The target is an XRE family transcriptional regulator from Pseudomonadota, or possibly one domain of it, and the binder is a nanobody. Nothing here has been tested at the bench: structures and effects on binding alike come from a model.

Target sequence: MLKTGSNAPIEDDKSLERALGHQVRTLRRERDLSLADLAAAAGISHGMVSKIENGQISPSLATINALARALNVPITTLFAAFEESRDCSYVRKGTGVVIERRGTKVGHIYELLGAGIRGETVLEPYLITLEEDAEAYTGFRHAGVEFIFMLSGEVRYHHAGQDYHLKPGDALLFDAEALHGPRELIERPMTYLSIIAYPRT

Starting nanobody: DVQLQESGGGLVQAGGSLRLSCAASGSIDSFINLGWWRQAPGKEREFVARIINGSIIRLADSVKGRFTISIDSAENTLALQMNRLKPEDTAVYYCFAGLLGSYWGQGTQVTVSS

Modelled complex:
């Protein structure tokens, strides 16, 4: 029987200990504490702190509590890295959340192509369609940066007092905090990919 | 490099029905923007119906309740079912497909007599 995988992960039964150790080291260094400083503050040996930080032992609950007190953090902070998960958002064609614009933005259709990834950066990928009754609108402004990739149609796109002619295959990457948006709808129907990235607040 | 071929046009009396089909040289499901436009003599090409990204259906106000747009993945075609046809529906009907770029068919004549 042949193995079908070539990069199978090896399960490590010390993964909790390594996550805890890494977090202890991170918090210690953030506070400019030596191993000896932390050991003294926690009431445990230098060697014990070293083994814990390297993921080599499973410390007792008493030892974990002493480390949290010495680092001046809740116990839950010591396990924050263990609570991390690898998120994935899978959106099949046509199943994204659809946002239809109204008022002066009639005919602007946004389909959200993924969401819900944890981390320091929020990424919002949209498929944007400008319908036949769409009107130009250059009043968009929001946090972060925006990437546009033109799929079909043609548009003159405004950003910060400058206009850019986008044909299929053209791209624009810009500071989204400046005023931006389609100024002239040159060839319809049109679609483009828009990816917005900004810090999680 | 994408080829679109319409079929199903013809002459029909007012109140009748026609079904247009558009065959694509590539997979119809790969396109993001699919639709039908029409052009009457002396007029500009106008929107009739569209499917955006396989799920969002748009119809011109003049055809709502009478026309239905659909994708037949098994036959690899885009369809337009036209019911309760009016003389005003007389036009050349064009298939449109967009993914990277915009592609148009050659058109099929629909004539609705009174």
């Amino acid at each position: 029987m042949l193995k079908t995988g070539s990069n199978a992960p090896i399960e490590d039964d010390k993964s909790l200990e390594r996550a805890l150790g890494h977090q202890v080291r991170t918090l210690r260094r953030e506070r400019d504490l030596s191993l000896a400083d932390l050991a003294a503050a926690a009431g445990i040996s230098h060697g014990m702190v070293s083994k814990i930080e390297n993921g080599q032992i499973s410390p007792s609950l008493a030892t974990i509590n002493a480390l949290a007190r010495a680092l001046n953090v809740p116990i839950t902070t010591l396990f924050a890295a263990f609570e991390e998960s690898r998120d994935c958002s899978y959106v099949r064609k046509g199943t994204g959340v659809v946002i239809e614009r109204r008022g002066t933005k009639v005919g602007h259709i946004y389909e959200l192509l993924g969401a819900g990834i944890r981390g320091e950066t929020v990424l919002e990928p949209y498929l944007i369609t400008l319908e036949e009754d769409a009107e130009a609108y250059t009043g968009f402004r929001h946090a972060g940066v925006e990437f546009i990739f033109m799929l079909s149609g043609e548009v003159r796109y405004h950003h910060a007092g400058q206009d850019y002619h986008l044909k299929p295959g053209d791209a624009l990457l810009f500071d989204a905090e400046a005023l931006h948006g389609p100024r002239e709808l040159i060839e319809r129907p049109m679609t483009y990919l828009s990816i917005i990235a900004y810090p999680r607040t | 490099d994408v080829q679109l071929q319409e079929s199903g046009g013809g002459l029909v009396q007012a109140g009748g029905s026609l079904r247009l089909s558009c065959a694509a040289s590539g997979s119809i499901d790969s396109f993001i923007n699919l639709g039908w436009w029409r052009q009457a003599p002396g007029k500009e090409r106008e929107f009739v119906a569209r499917i955006i990204n396989g799920s969002i259906i748009r119809l011109a106000d003049s055809v709502k309740g009478r026309f239905t747009i659909s994708i037949d993945s098994a036959e690899n075609t885009l369809a337009l079912q036209m019911n309760r046809l009016k003389p005003e529906d007389t036009a050349v009907y064009y298939c449109f497909a967009g993914l990277l770029g915009s592609y148009w068919g050659q058109g099929t004549q629909v004539t609705v007599s009174s």

The site spans several target strands, including Glu111, Leu127, Thr129, Leu151 and Thr191, and the loops bearing Lys93, Gly94, Glu131, Glu132, Pro168 and Pro189. Residues are numbered sequentially along each chain, not by an antibody scheme. Each step changes the current lead, the best design so far, which at first is the starting nanobody.

The first step is R50N/L100F. The binder's Arg50, in CDR2, forms salt bridges with the target's Glu131 and Glu132, while its Leu100, in CDR3, rests against Pro168. Is this a neutral change as far as binding goes?

Prediction: No, it is highly detrimental, and the model cannot place the variant reliably. Losing the positive charge beside the glutamates is a plausible cause, though the bulkier Phe100 may contribute.

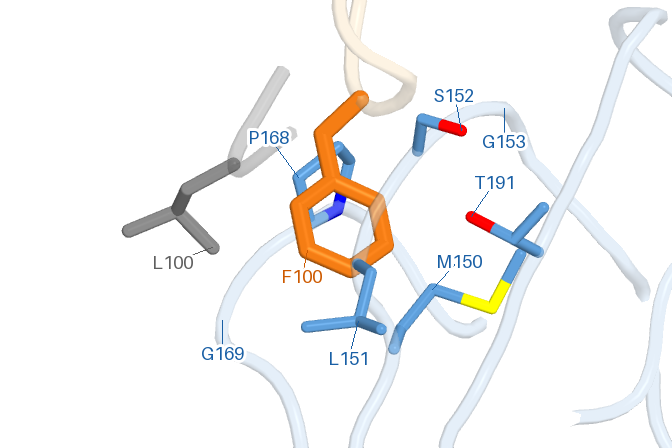
L100F overlaid on the lead's pose near the target's Leu151 and Pro168, with the old side chain gray, the new one orange and target residues blue. Each close-up shows one of several predicted models, with close polar atoms joined by dashes; only those that persist from model to model count as bonds in the text.

The binder's Ser55, in CDR2, lies against the target's Gly94 and hydrogen-bonds to its backbone. Does S55R undermine what the current lead already does well?

Prediction: Yes, severely, and no dependable binding arrangement emerges. A long arginine may be hard to accommodate as this lead sits on the target.

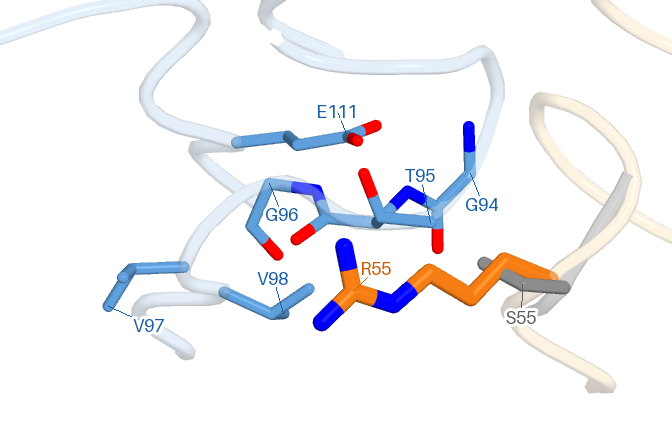
S55R overlaid on the lead's pose beside the target's Gly94, Val98 and Glu111.

Next door, the binder's Gly54 only grazes the target's Lys93. Does G54V compromise binding relative to the current lead?

Prediction: No, it roughly matches it. Val54 leans on Lys93, and the binder's Ser30 gains a backbone hydrogen bond to that lysine. The extra contact brings no clear benefit, and the lead stays.

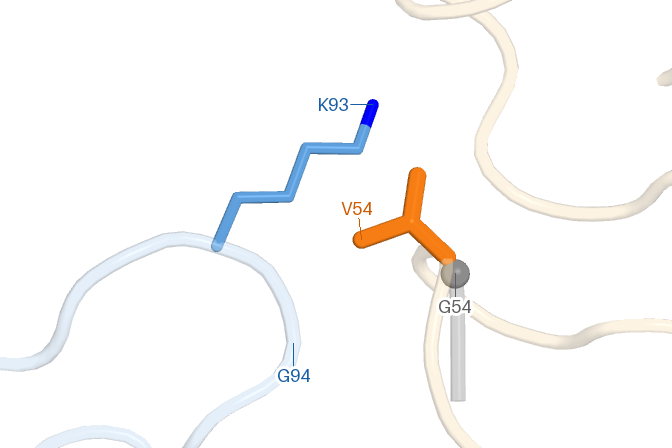
G54V next to the target's Lys93 and Gly94.

The binder's Asn53, in CDR2, sits against the target's Lys93 and Leu127, hydrogen-bonds to Glu111 and pairs backbone to backbone with Gly94. Its Leu99, in CDR3, brushes Leu151 and Ser152. Does N53D/L99Y give a stronger binder, a weaker binder or no change?

Prediction: A much weaker binder, with no trustworthy pose. Aspartate would replace a hydrogen-bond donor with a negative charge beside Glu111, but its effect cannot be separated from that of Tyr99.

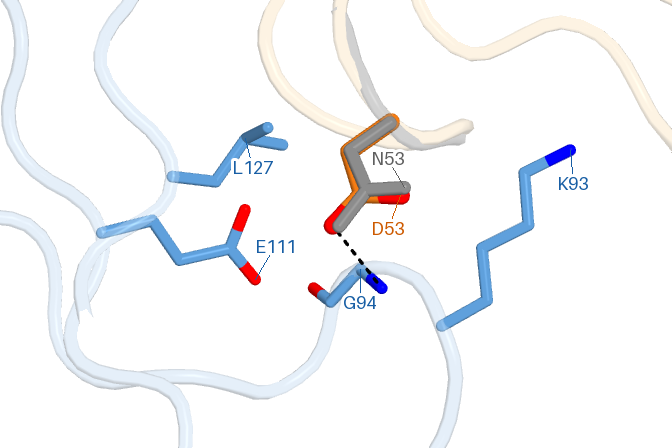
N53D among the target's Lys93, Gly94, Glu111 and Leu127.

N53Y changes that same binder asparagine alone, with its links to the target's Lys93, Gly94, Glu111 and Leu127. How does the variant compare with the current lead?

Prediction: It binds far worse, and its placement is uncertain. The ring is probably too large for this spot and unable to reproduce the amide's bond to Glu111.

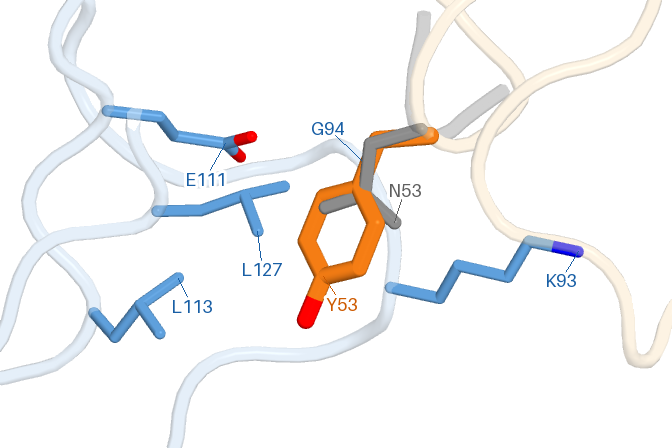
N53Y with the target's Lys93, Glu111, Leu113 and Leu127.

In CDR1, the binder's Asn33 makes only glancing contact with the target's Pro189 and Thr191. Is N33V neutral for binding?

Prediction: Yes, about neutral, so it is not kept. Val33 settles against Pro189 and the binder's Ile32 reaches Thr191. Its Leu100 trades the target's Pro168 for Phe149 and a backbone hydrogen bond with Leu151. The rearrangement seems to yield no net gain.

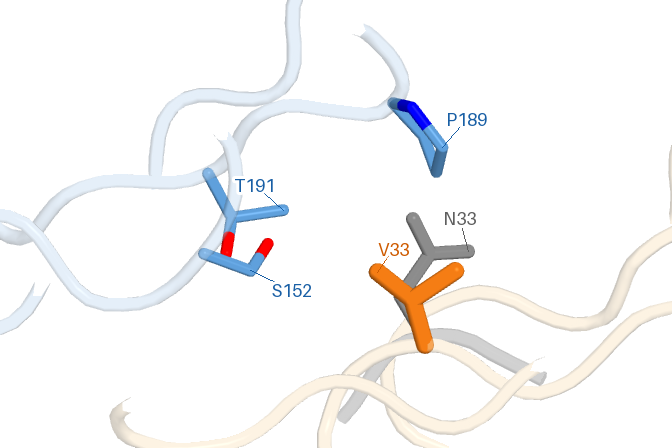
N33V near the target's Ser152, Pro189 and Thr191.

The binder's Ile52, in CDR2, rests on the target's Thr129. Does I52Q undercut the current lead?

Prediction: Yes, it plainly weakens binding and leaves the pose in doubt. A compact, branched, nonpolar side chain probably covers this strand better than a flexible polar one.

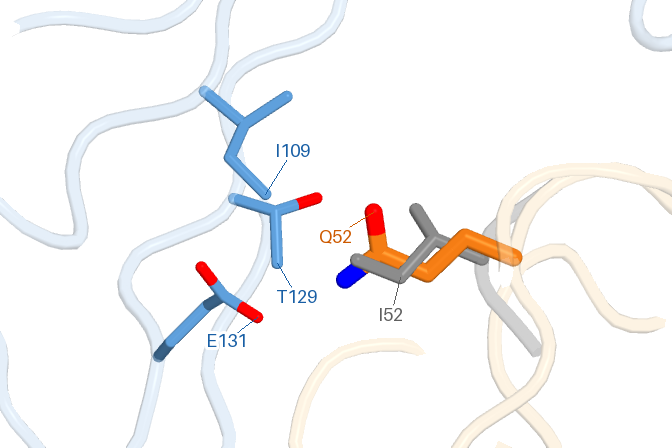
I52Q overlaid on the lead's pose by the target's Ile109, Thr129 and Glu131.

In CDR3, the binder's Gly101 shares a backbone hydrogen bond with the target's Leu151. Does G101K compromise binding?

Prediction: No, it is an improvement and becomes the current lead. Lys101 has no lasting contact with the target, but the whole binder shifts. Its Ile32 now meets the target's Thr191, its Ile52 meets Pro189 and its Ile56 meets Ile109. Packing is lost between the binder's Trp37, Phe47 and Arg50 and the target's Pro189, Glu132 and Glu131, respectively. The benefit seems indirect, perhaps because replacing a flexible glycine reshapes the loop.

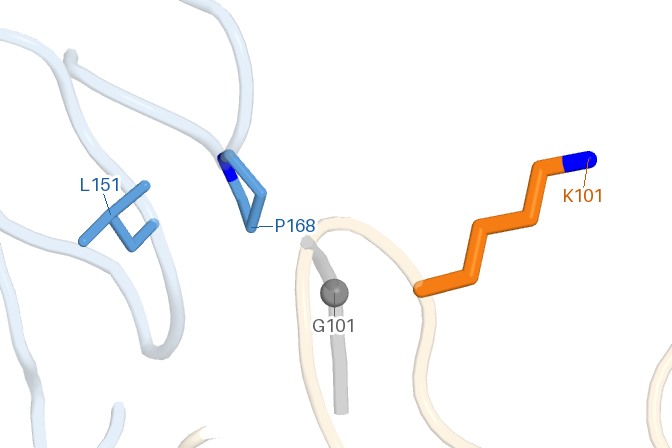
G101K near the target's Leu151 and Pro168.

The binder's Ile56, in CDR2, now lies against the target's Ile109, while its Ser102, in CDR3, has no stable partner. Where does I56N/S102N belong: stronger binder, weaker binder or no change?

Prediction: Stronger binder, and both changes are carried forward. Asn56 hydrogen-bonds to the target's Glu131, and Asn102 comes just within reach of Glu187. Amides suit these acidic neighbors, though neither change can be credited alone.

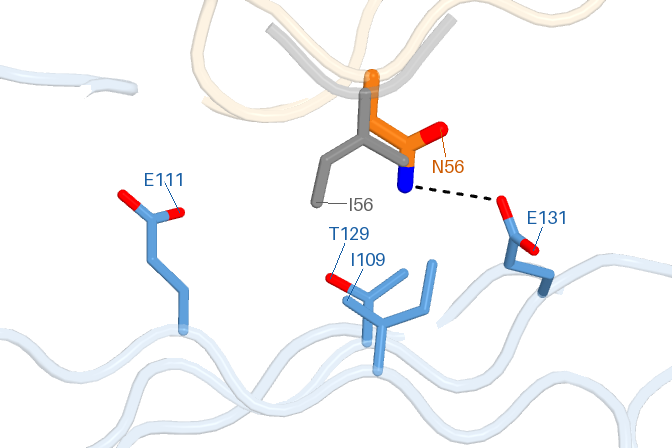
I56N among the target's Ile109, Glu111, Thr129 and Glu131.

The binder's Ile32, in CDR1, nestles against the target's Leu127 and Thr191, and its Leu99 now rests on Leu151. Following I32F/L99Y, how does binding compare with the current lead?

Prediction: It is far worse, with no convincing fit. Aromatic rings may crowd surfaces that aliphatic side chains already cover. Either change could be responsible, and Tyr99 has not been tried alone.

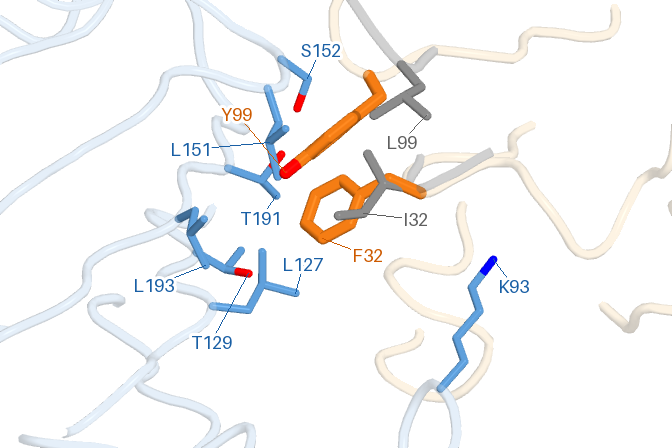
I32F/L99Y overlaid on the lead's pose around the target's Leu127, Leu151 and Thr191.

The binder's Ser55 still hydrogen-bonds to the backbone of the target's Gly94. Its Arg58, also in CDR2, lies against Glu131 and Glu132 and forms salt bridges with them and Asp133. Is S55R/R58K a neutral change?

Prediction: No, it is beneficial, and this is the new lead. Arg55 lies along the target's Gly94 and Glu111, hydrogen-bonds to the backbones of Gly94 and Gly96, and forms a salt bridge with Glu111. Lys58 keeps only its packing against Glu132, and the binder's Asn56 loses its bond to Glu131. S55R alone fared badly in the starting design, so the shifted pose, the intervening changes or Lys58 may be what lets the arginine fit.

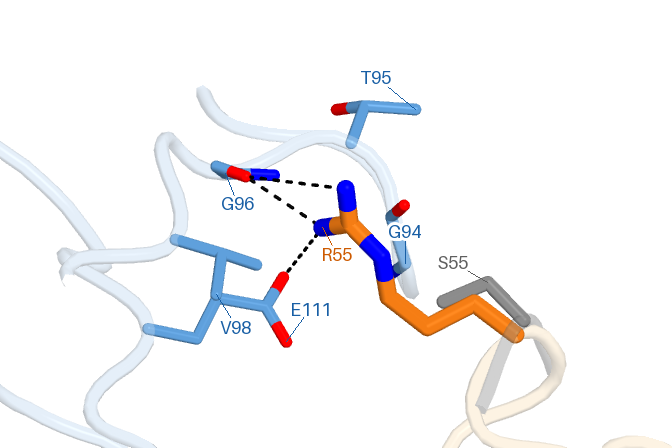
S55R beside the target's Gly94, Gly96 and Glu111.

The binder's Arg50 retains its salt bridges with the target's Glu131 and Glu132. Does R50G undermine what the current lead does well?

Prediction: Yes, badly, and the model finds no reliable way to seat the binder. This single change suggests that the arginine anchors the acidic loop, although glycine may also loosen the binder's own structure.

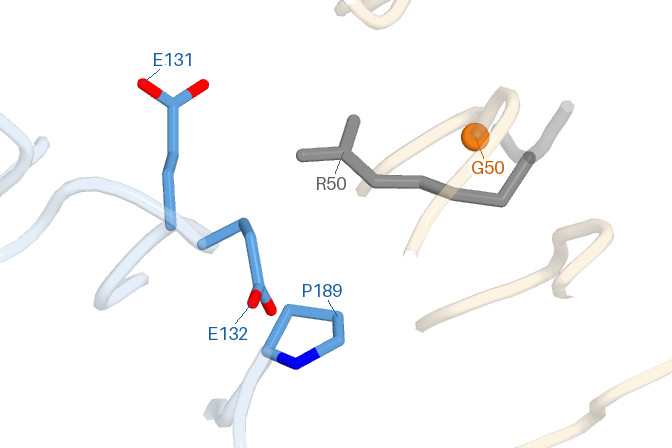
R50G facing the target's Glu131, Glu132 and Pro189.

The binder's Gly98, in CDR3, makes no consistent contact with the target. Does G98A compromise binding?

Prediction: No, it improves on the lead and replaces it. Ala98 only skims the target's Ser152, but the binder's Asn102 now hydrogen-bonds to Glu187. The added methyl group may steady CDR3 in a shape that favors this bond.

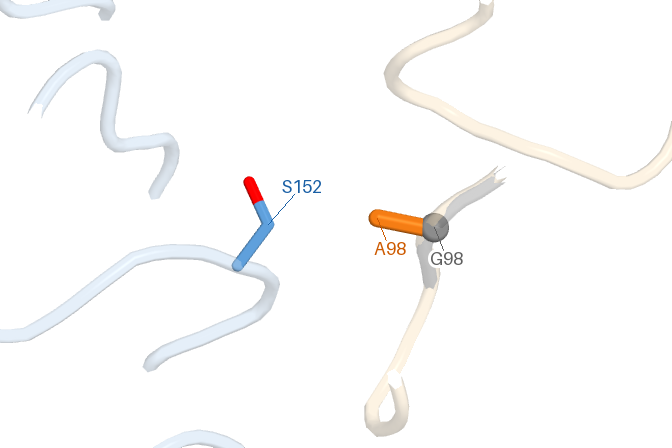
G98A next to the target's Ser152.

The binder's Ile52 covers the target's Thr129 and Pro189, while its Arg55 holds Glu111 and the backbones of Gly94 and Gly96. Is I52Y/R55H a stronger binder, a weaker binder or no change?

Prediction: A far weaker binder, whose position cannot be pinned down. Tyrosine may be too bulky at 52, and the shorter, mostly uncharged histidine may miss the arginine's partners. Their shares of the loss are unknown.

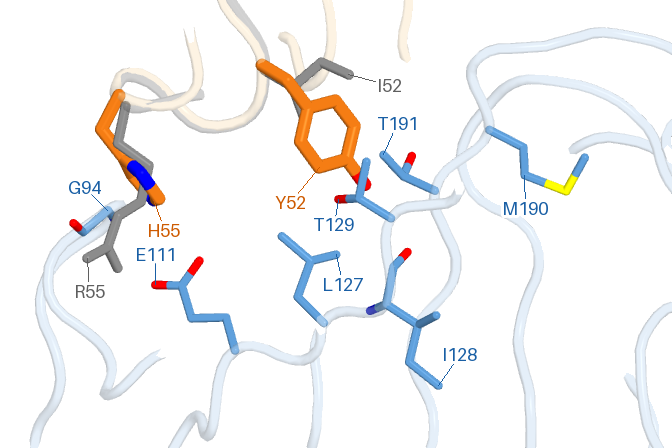
I52Y/R55H overlaid on the lead's pose near the target's Gly94, Glu111 and Thr129.

The binder's Asn53 still touches the target's Lys93 and Leu127 and hydrogen-bonds to Glu111. After N53I, how does the binder compare with the current lead?

Prediction: It binds worse. Ile53 keeps the contacts with Lys93 and Leu127 but cannot hydrogen-bond to Glu111. The binder's Arg55 also stops packing against that glutamate, while its Ile32 gains contact with the target's Leu151. Together with the aspartate and tyrosine variants, this points to a need for a small, neutral donor at 53.

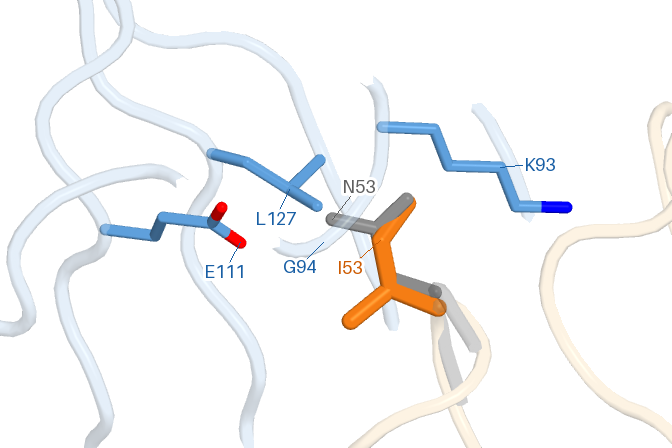
N53I among the target's Lys93, Gly94, Glu111 and Leu127.

The binder's Arg55 pairs its charge with the target's Glu111 and bonds to the backbones of Gly94 and Gly96. Is R55W neutral for binding?

Prediction: Yes, roughly neutral, and the lead keeps arginine. Trp55 spreads over the target's Gly94, Val98 and Ile109 and hydrogen-bonds to Glu111. Broader nonpolar contact appears to make up for the lost salt bridge and backbone bonds.

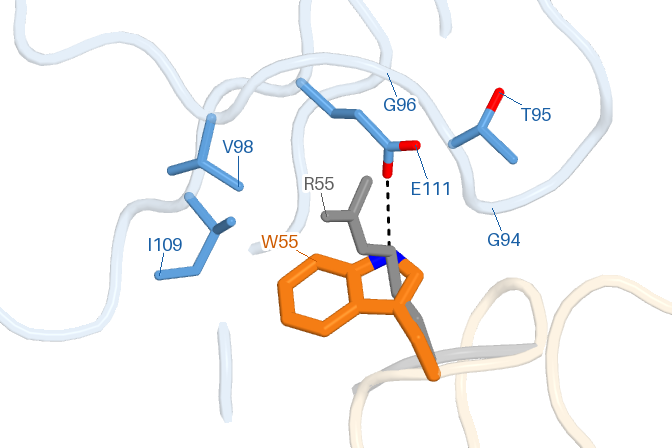
R55W with the target's Gly94, Val98, Ile109 and Glu111.

R50G comes up again, now in a lead carrying Ala98, where the binder's Arg50 still bridges to the target's Glu131 and Glu132. Does it undermine this lead?

Prediction: Yes, just as severely, again without a credible pose. The improved CDR3 apparently cannot compensate for the missing arginine.

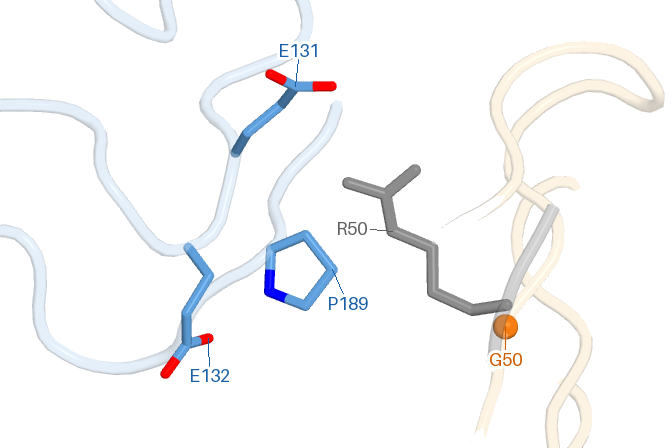
R50G opposite the target's Glu131, Glu132 and Pro189.

The binder's Leu99 lies against the target's Leu151. Does L99F compromise binding relative to the current lead?

Prediction: No, it about matches it and is not adopted. Phe99 keeps that contact, and the binder's Leu100 also closes against Leu151. A ring evidently can fit here, so the earlier losses with L99Y may reflect its hydroxyl or the accompanying changes.

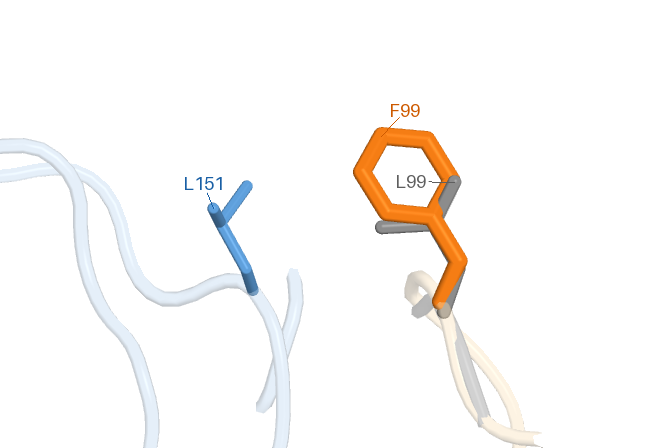
L99F against the target's Leu151.

The best design overall is the lead reached with G98A, carrying S55R/I56N/R58K/G98A/G101K/S102N. It is predicted to bind far better than the starting nanobody, with a confidently modelled interface.

Final sequence: DVQLQESGGGLVQAGGSLRLSCAASGSIDSFINLGWWRQAPGKEREFVARIINGRNIKLADSVKGRFTISIDSAENTLALQMNRLKPEDTAVYYCFAALLKNYWGQGTQVTVSS

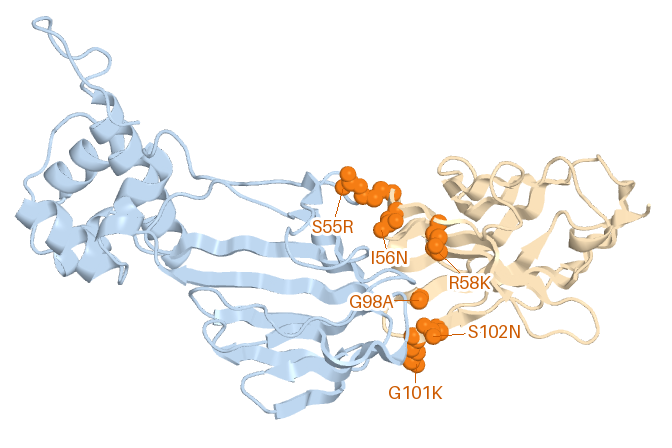
The whole final complex, with the target pale blue, the binder pale orange and side chains that differ from the start shown as orange spheres.

What does this target want from a binder? The predictions favor an interface centered on CDR2: arginine at 50 for the target's Glu131 and Glu132, a compact nonpolar isoleucine at 52 over Thr129 and Pro189, and asparagine at 53 donating to Glu111. In the final setting, binder position 55 takes either arginine or tryptophan, each long enough to bond with Glu111 while lying along Gly94.

Around that core, the favored design holds the target's Lys93 through backbone hydrogen bonds from the binder's Asp29 and Phe31, and covers Leu127 and Thr191 with Ile32. In CDR3, leucine or phenylalanine at 99 suits the target's Leu151, Leu100 meets Leu151 and Pro168, and Asn102 reaches Glu187. Alanine at 98 and lysine at 101 are favored over glycine, probably for their effect on the loop's shape.

The predictions argue against removing Arg50, putting a polar side chain at 52, or replacing Asn53 with a bulky or nonpolar one. Aspartate at 53, histidine at 55, tyrosine at 52 or 99 and phenylalanine at 32 or 100 also call for caution, though each was seen only alongside another change.